Designing a minibinder against a Flavobacterium DUF1493 family protein

The target is a DUF1493 family protein from Flavobacterium, with this sequence: MPLSLGLRDEENERINNQLKKLISLVFVPDGWSDTTADEDLSQIGLSLGKLKGITPDELNNHLKDTGLDWANIELFADFMAELSQKQEFENLKPKAVSLYSFIQMGSKMFSFDITSKIARLKQ

The starting binder is: MKGLSKKERKRLRKLMKEDIREWVKINLKDSDGDESIKKYIKINLKEFDKWWDKLEKEIEEKQ

Co-folded model of the target and the binder:
Amino acid sequence: MPLSLGLRDEENERINNQLKKLISLVFVPDGWSDTTADEDLSQIGLSLGKLKGITPDELNNHLKDTGLDWANIELFADFMAELSQKQEFENLKPKAVSLYSFIQMGSKMFSFDITSKIARLKQ
Amino acid sequence: MKGLSKKERKRLRKLMKEDIREWVKINLKDSDGDESIKKYIKINLKEFDKWWDKLEKEIEEKQ
Repeated sequence: MPLSLGLRDEENERINNQLKKLISLVFVPDGWSDTTADEDLSQIGLSLGKLKGITPDELNNHLKDTGLDWANIELFADFMAELSQKQEFENLKPKAVSLYSFIQMGSKMFSFDITSKIARLKQ
Repeated sequence: MKGLSKKERKRLRKLMKEDIREWVKINLKDSDGDESIKKYIKINLKEFDKWWDKLEKEIEEKQ
């Protein structure tokens, strides 16, 4: 069942652009701000604090219920994977792994790219 | 795929398709029964073939 049934294509495109910006900022010294991240995350009902406390299953269900398409769910997992390299956010690592697996199972599509991302994250 | 001969790429393609079939059988077997497994394998291999053909074309264009 496609996860995009709850959102229009225009909304998913906007979220896609926001997630790409979030990912890019994780790498930039002095470009990252908890306030900026929380503003962007709030548009999908999340925050950095919620991400630290949410279980993998709760996160997966939240993103599904929000109506993100699979491309955006993968970008969100990419964001969490990059953020998890910061010591404060290390507990996001298993949540990102869970979300990558959720994509393959829910889409019924195997992905060598996603499998490689999981492998690199578990190193 | 860089650095692999045409023969090595043909073997790799076969192994990767076998991995896809196995993944579908193991992970999707409880979903909708045997006819759904055949459907998922077919769709997955079709998308893999598109992806593989694109990579082979890129290798040929760089030669």

All structures here are computed rather than measured, and every change in binding is a prediction.

Does I43E tighten or loosen the binder's hold on the target? The predicted hold becomes much looser. Ile43, on the binder's second helix, only grazes the target's Met109, yet with glutamate there the binder cannot be placed reliably. A charge may be unwelcome beside that nonpolar side chain. The starting design remains the current lead.

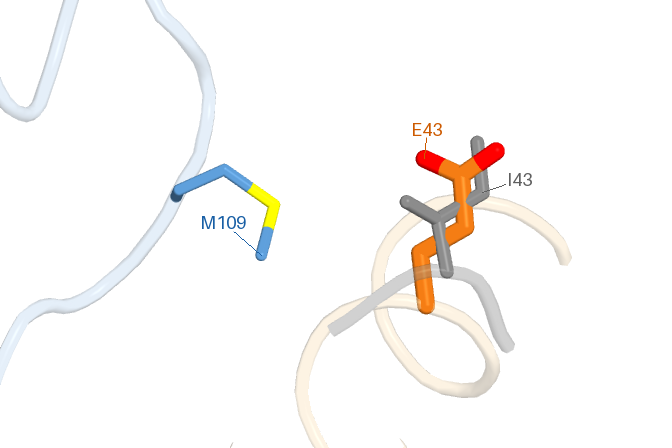
I43E beside the target's Met109, with the old side chain in gray, the new one in orange and target residues in blue. In every panel, a dashed line is a polar contact in that particular model; the text goes by what most predictions agree on, which may be fewer bonds.

Do L28Q and E47K together help or hurt? They hurt predicted binding badly. In the current lead, Leu28 on the first helix rests against the target's Met105 and Lys108, and Glu47 on the second lies against its Met109. The variant has no dependable bound structure, and this pairing cannot separate the added polarity from the charge reversal.

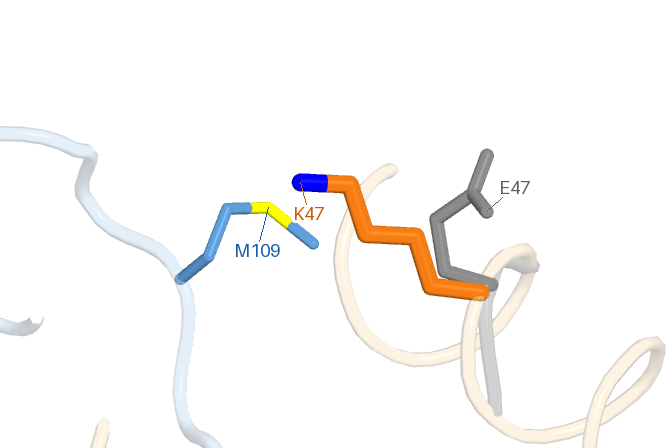
E47K near the target's Met109, with the variant overlaid on the earlier design's pose.

Would L28Q alone make a stronger or weaker binder? A far weaker one is predicted. Leucine's contacts with the target's Met105 and Lys108 again give way to an uncertain placement, so this mutation is damaging even without E47K. Glutamine's polar amide probably makes a poor cover for methionine and the hydrocarbon stem of lysine.

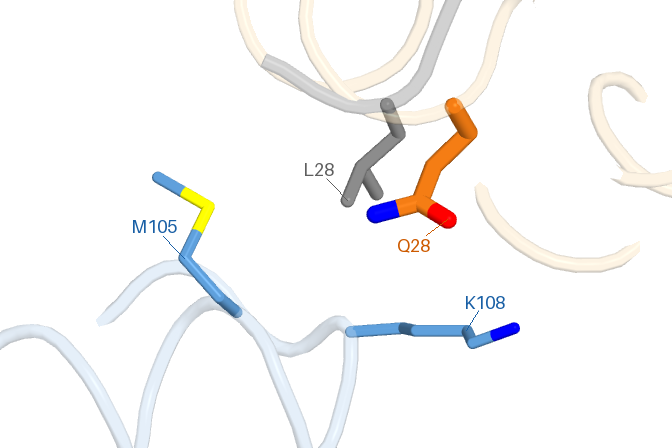
L28Q beside the target's Met105 and Lys108.

How does the L28F variant fare against the target compared with the current lead? It is predicted to fare better. Phe28 keeps leucine's target partners, Met105 and Lys108, and the binder's Trp23 now reaches Lys108 too. The broader ring seems to fill this nonpolar spot more fully. L28F is carried forward.

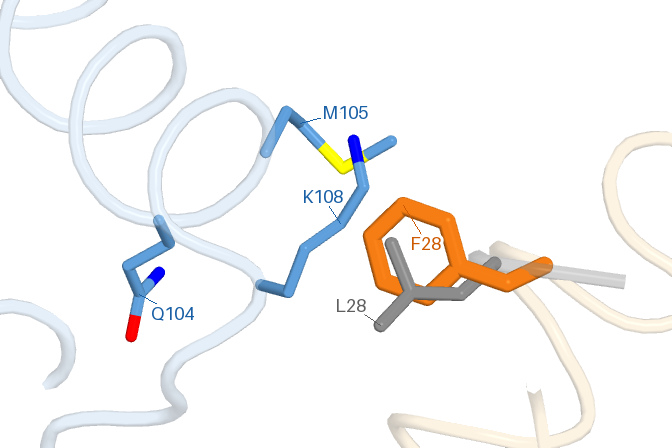
L28F with the target's Gln104, Met105 and Lys108.

What do Y40T and F48W do to the binder's hold on the target? The modelled hold is reduced. On the binder's second helix, Tyr40 lies against the target's Lys108, which the shorter threonine hardly reaches. Trp48 keeps phenylalanine's contact with the target's Phe112, and the binder's Asp32 gains a salt bridge to Lys108. Losing the tyrosine ring is a plausible cost, but neither mutation is tested alone.

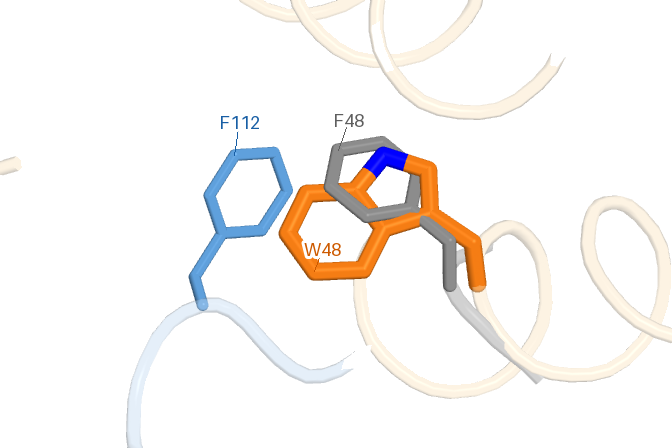
F48W beside the target's Phe112.

Does L55E help or hurt? It greatly hurts predicted binding, leaving no reliable complex. The binder's Leu55 has no lasting contact with the target, so interface contacts do not explain this. Perhaps this second-helix leucine supports the binder's own fold in a way that a charged residue cannot.

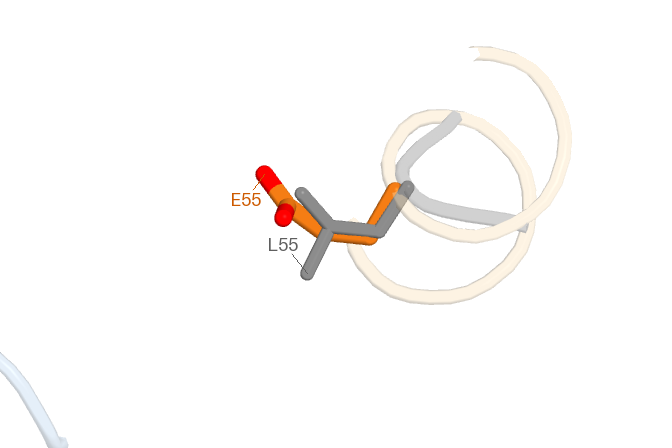
L55E overlaid on the earlier design's pose, with no target residue near enough to draw.

If W23Y and N44L were made, would the binder be stronger or weaker? Much weaker, by prediction. The binder's Trp23, on the first helix, spans the target's Gln104, Lys108, Met109 and Phe110, whereas tyrosine keeps only Phe110. Its Asn44, on the second, touches the target's Met109 and hydrogen bonds to the backbone of Lys108 and Phe110. Leucine's side chain cannot make those bonds and simply leans on Phe110 and Phe112. The binder shifts, losing contacts with the target's Met105 and gaining others at Ala119 and Arg120. Either mutation could be responsible.

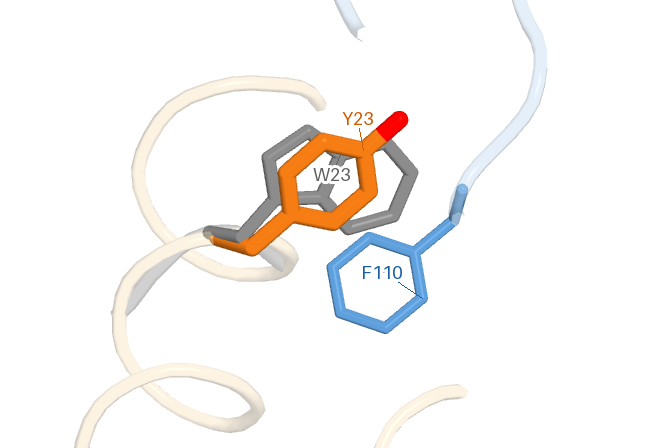
W23Y near the target's Phe110, with the old binder overlaid on the new pose.

How does the K42R variant compare with the current lead? It fares worse in the prediction. Neither lysine nor arginine at this second-helix position makes steady contact with the target, and both are positively charged. The contacts offer no explanation.

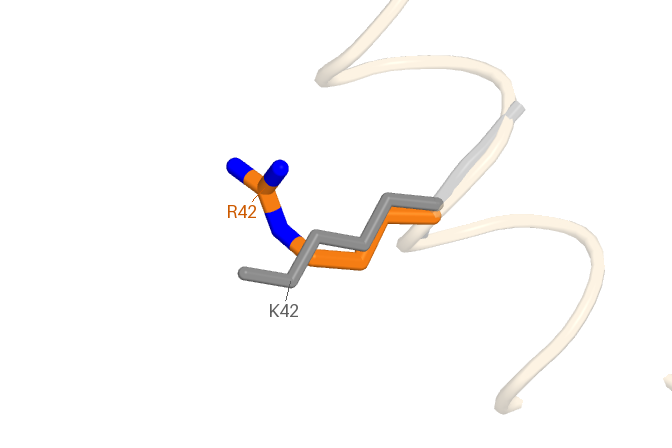
K42R, with no target residue close enough to show.

Does N44Q loosen or tighten the hold on the target? It loosens the predicted hold sharply, and no convincing bound arrangement emerges. Glutamine retains the amide that the binder's Asn44 offers to the target's backbone at Lys108 and Phe110, but carries it one carbon farther out. Those hydrogen bonds appear to depend on exact reach.

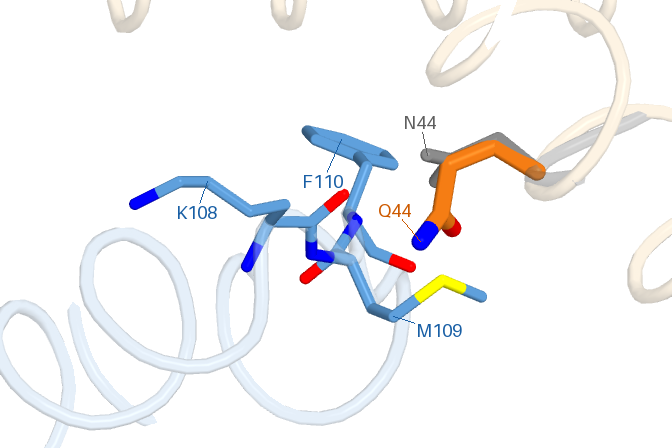
N44Q overlaid on the earlier design's pose, with the target's Lys108, Met109 and Phe110.

Does pairing I20V with N44L help or hurt? It hurts modelled binding severely, and the binder's position becomes uncertain. Valine shortens Ile20, a first-helix residue that meets the target's Phe110 and Phe112, while leucine removes Asn44's bonds to the target backbone. The N44Q result casts suspicion on the latter change, although this variant does not isolate it.

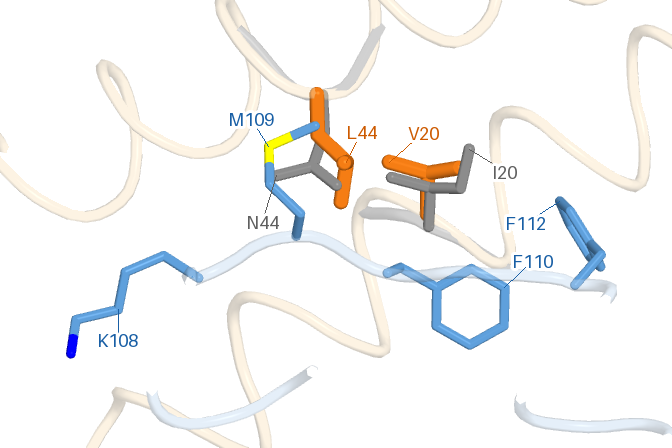
N44L and I20V overlaid on the earlier design's pose, with the target's Lys108, Met109, Phe110 and Phe112.

Would F28I give a stronger or weaker binder? The computed result is far weaker. The binder's Phe28 touches both Met105 and Lys108 of the target, but isoleucine keeps only Lys108. Since its isomer leucine reaches both, shape seems to matter here as well as nonpolar character, and branching next to the backbone may fit poorly.

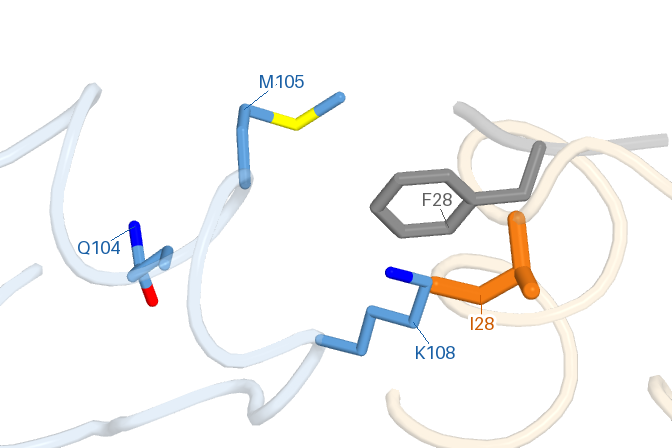
F28I with the target's Gln104, Met105 and Lys108.

How does a variant with I43Y and N44F fare? It is predicted to fare far worse than the current lead, with no trustworthy placement. The binder's Ile43 and Asn44 both touch the target's Met109 in the current lead. Two aromatic rings may crowd that spot, and phenylalanine cannot replace asparagine's hydrogen bonds.

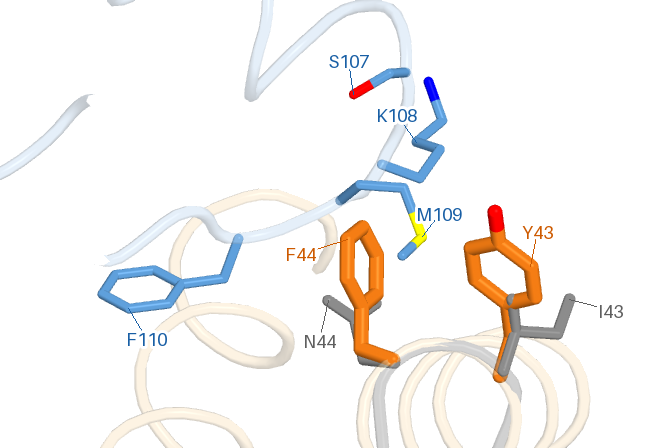
N44F and I43Y overlaid on the earlier design's pose, with the target's Ser107, Lys108, Met109 and Phe110.

How do N27G and Y40G affect the binder's hold? The expected hold is greatly reduced, and the complex cannot be modelled with confidence. Glycine strips away the side chains by which the binder's Asn27 meets the target's Met105 and its Tyr40 meets Lys108. It also tends to destabilize helices, and each binder helix receives one, so both packing and folding may suffer.

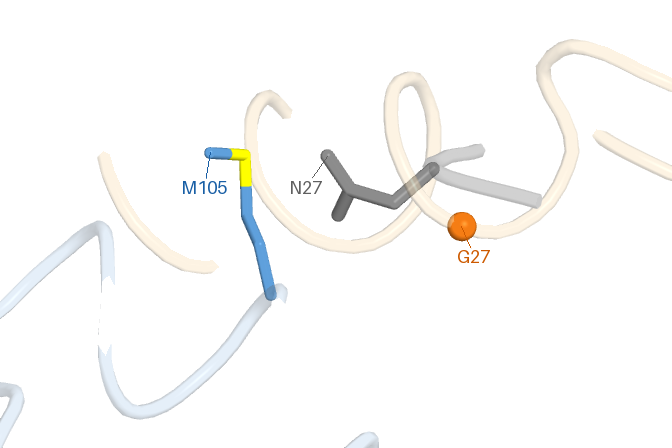
N27G beside the target's Met105.

Does D19I help or hurt? It helps predicted binding. Asp19, on the binder's first helix, has no consistent target contact, whereas isoleucine settles against the target's Phe110 and Phe112. Trading a charge for a hydrocarbon side chain probably extends the nonpolar surface covering those rings. D19I joins L28F in the current lead.

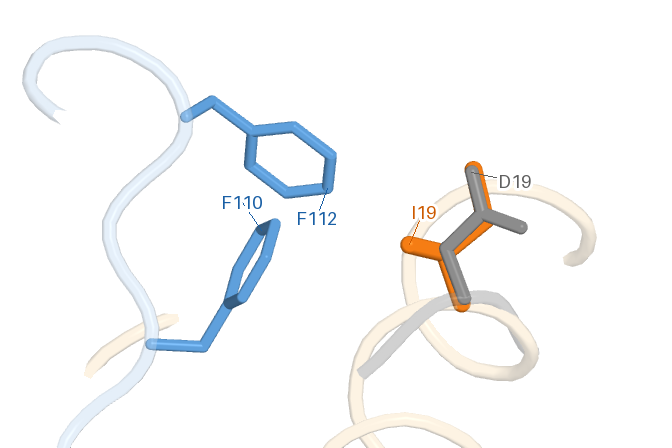
D19I with the target's Phe110 and Phe112.

With I20V and F48Y, would the binder be stronger or weaker? Neither, as predicted binding is comparable to before. The binder's Val20 still meets the target's Phe110 and Phe112, and its Tyr48 still meets Phe112. Elsewhere in the binder, Asp32 forms a salt bridge to the target's Lys108 and Trp51 reaches Phe112, but Ile19 lets go of Phe110. Gains and losses may cancel, and the current lead stays as it is.

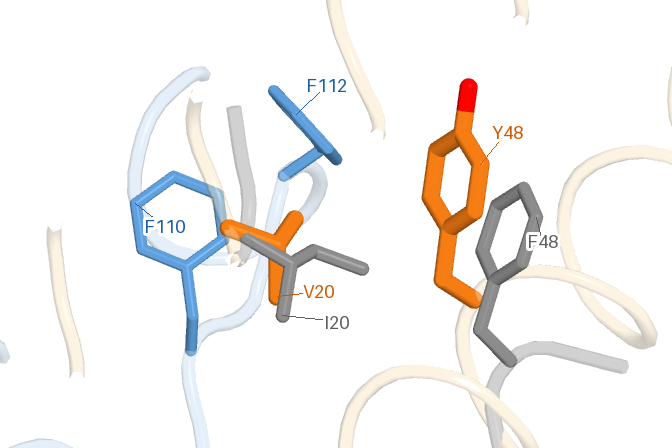
I20V and F48Y with the target's Phe110 and Phe112.

How does the M16K variant fare next to the current lead? Far worse, according to the prediction. Met16, on the binder's first helix, sits against the target's Phe112, and with lysine there no clear binding position is found. The side chains are similar in length, so a charge beside the nonpolar ring is the likely problem.

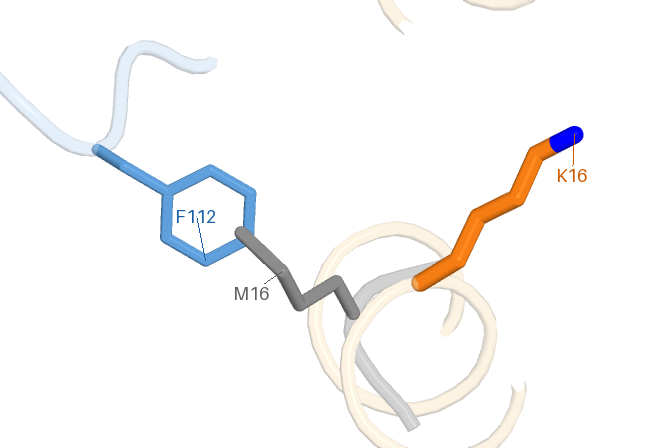
M16K overlaid on the earlier design's pose, beside the target's Phe112.

Does N44Y make the hold firmer or looser? The predicted hold is much looser. Tyrosine touches the target's Phe110 but gives up asparagine's backbone hydrogen bonds and its contact with Met109. The binder moves, picking up the target's Ala119, Arg120 and Gln123, while its own Ile19 loses both phenylalanines and its Phe28 loses Met105. The new contacts apparently do not compensate.

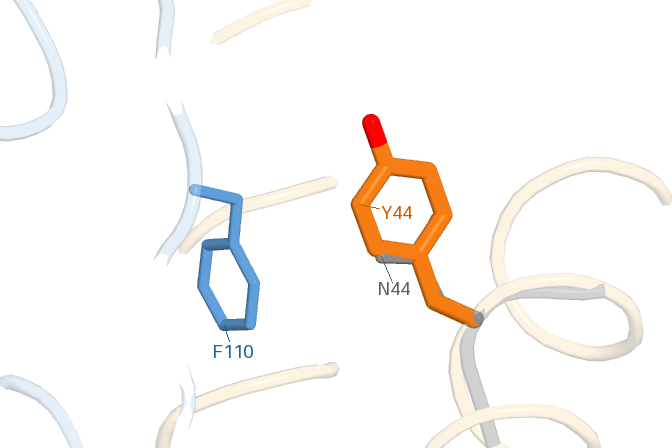
N44Y near the target's Phe110, with the old binder overlaid on the new pose.

Do F28V and N44M help or hurt? Together they hurt computed binding. The binder's Val28 loses touch with the target's Met105 and Lys108, and its Met44 rests on Phe110 without asparagine's hydrogen bonds. The binder again shifts toward the target's Ala119 and Arg120, and its Met16 and Ile19 leave Phe112. Both mutations remove contacts, so both may contribute.

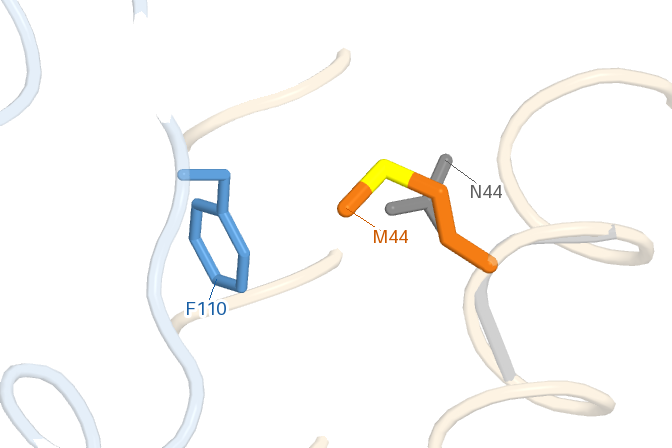
N44M near the target's Phe110, with the old binder overlaid on the new pose.

If I20V and D32L were made, would the result be a stronger or weaker binder? A stronger one is predicted. In the binder's loop, Asp32 only brushes the target's Lys108, while leucine lies against it, presumably along its hydrocarbon stem. The binder's Val20 keeps the target's Phe110 and Phe112, although its Ile19 loses Phe110. Its Trp51 now touches the target's Phe112 and Asp113 and hydrogen bonds to the latter. The even result for I20V with F48Y hints that D32L matters, but neither mutation is tested alone. Both are kept.

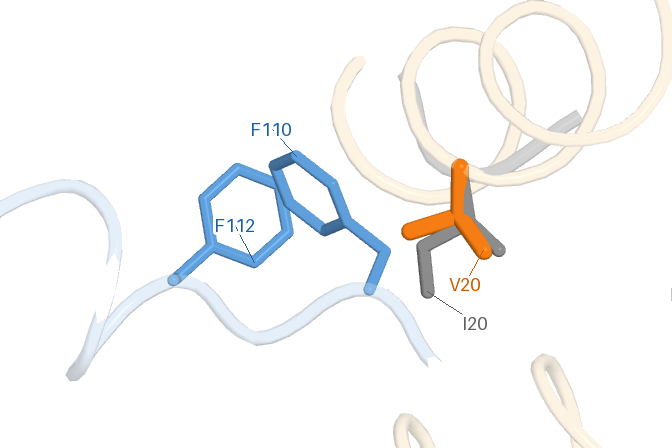
I20V with the target's Phe110 and Phe112.

The best design overall carries D19I, I20V, L28F and D32L. Its interface is modelled with confidence, and it is predicted to bind far better than the start.

Its sequence is: MKGLSKKERKRLRKLMKEIVREWVKINFKDSLGDESIKKYIKINLKEFDKWWDKLEKEIEEKQ

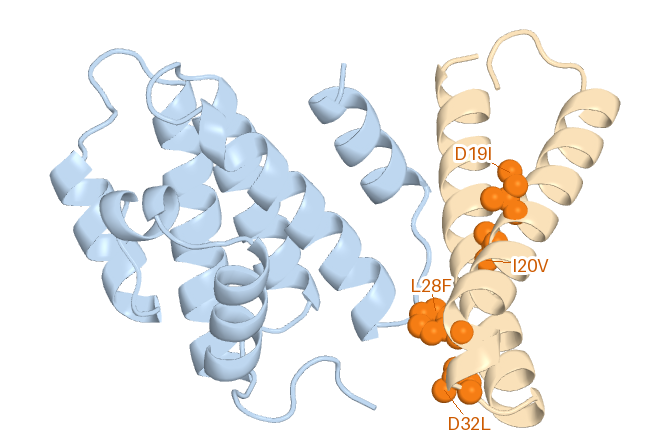
The whole final complex, with the target in pale blue, the binder in pale orange and the side chains that differ from the start as orange spheres.

The predictions favor a binder that covers the target's Met105, Lys108, Met109, Phe110 and Phe112 with a largely nonpolar face. Around the two phenylalanines, that means hydrophobic side chains at binder positions 16, 19 and 20 and aromatic ones at 48 and 51, with Trp51 also bonding to the target's Asp113. The binder's broad Trp23 spans the middle of the site, its Asn27 meets Met105, and its Ile43 and Glu47 meet Met109. The target's Lys108, despite its charge, is well served by packing from the binder's Phe28, Leu32 and Tyr40, and phenylalanine is the best residue tried at position 28.

Within that face, the predictions favor keeping the binder's Asn44, whose short amide bonds to the target's backbone. Every variant that replaces it fares worse, even with glutamine. They also argue against lysine at binder position 16, glutamate at 43, polar or beta-branched residues at 28, and glycine at 27 and 40 together. Positions without steady target contact deserve care too, since K42R and L55E both lower predicted binding.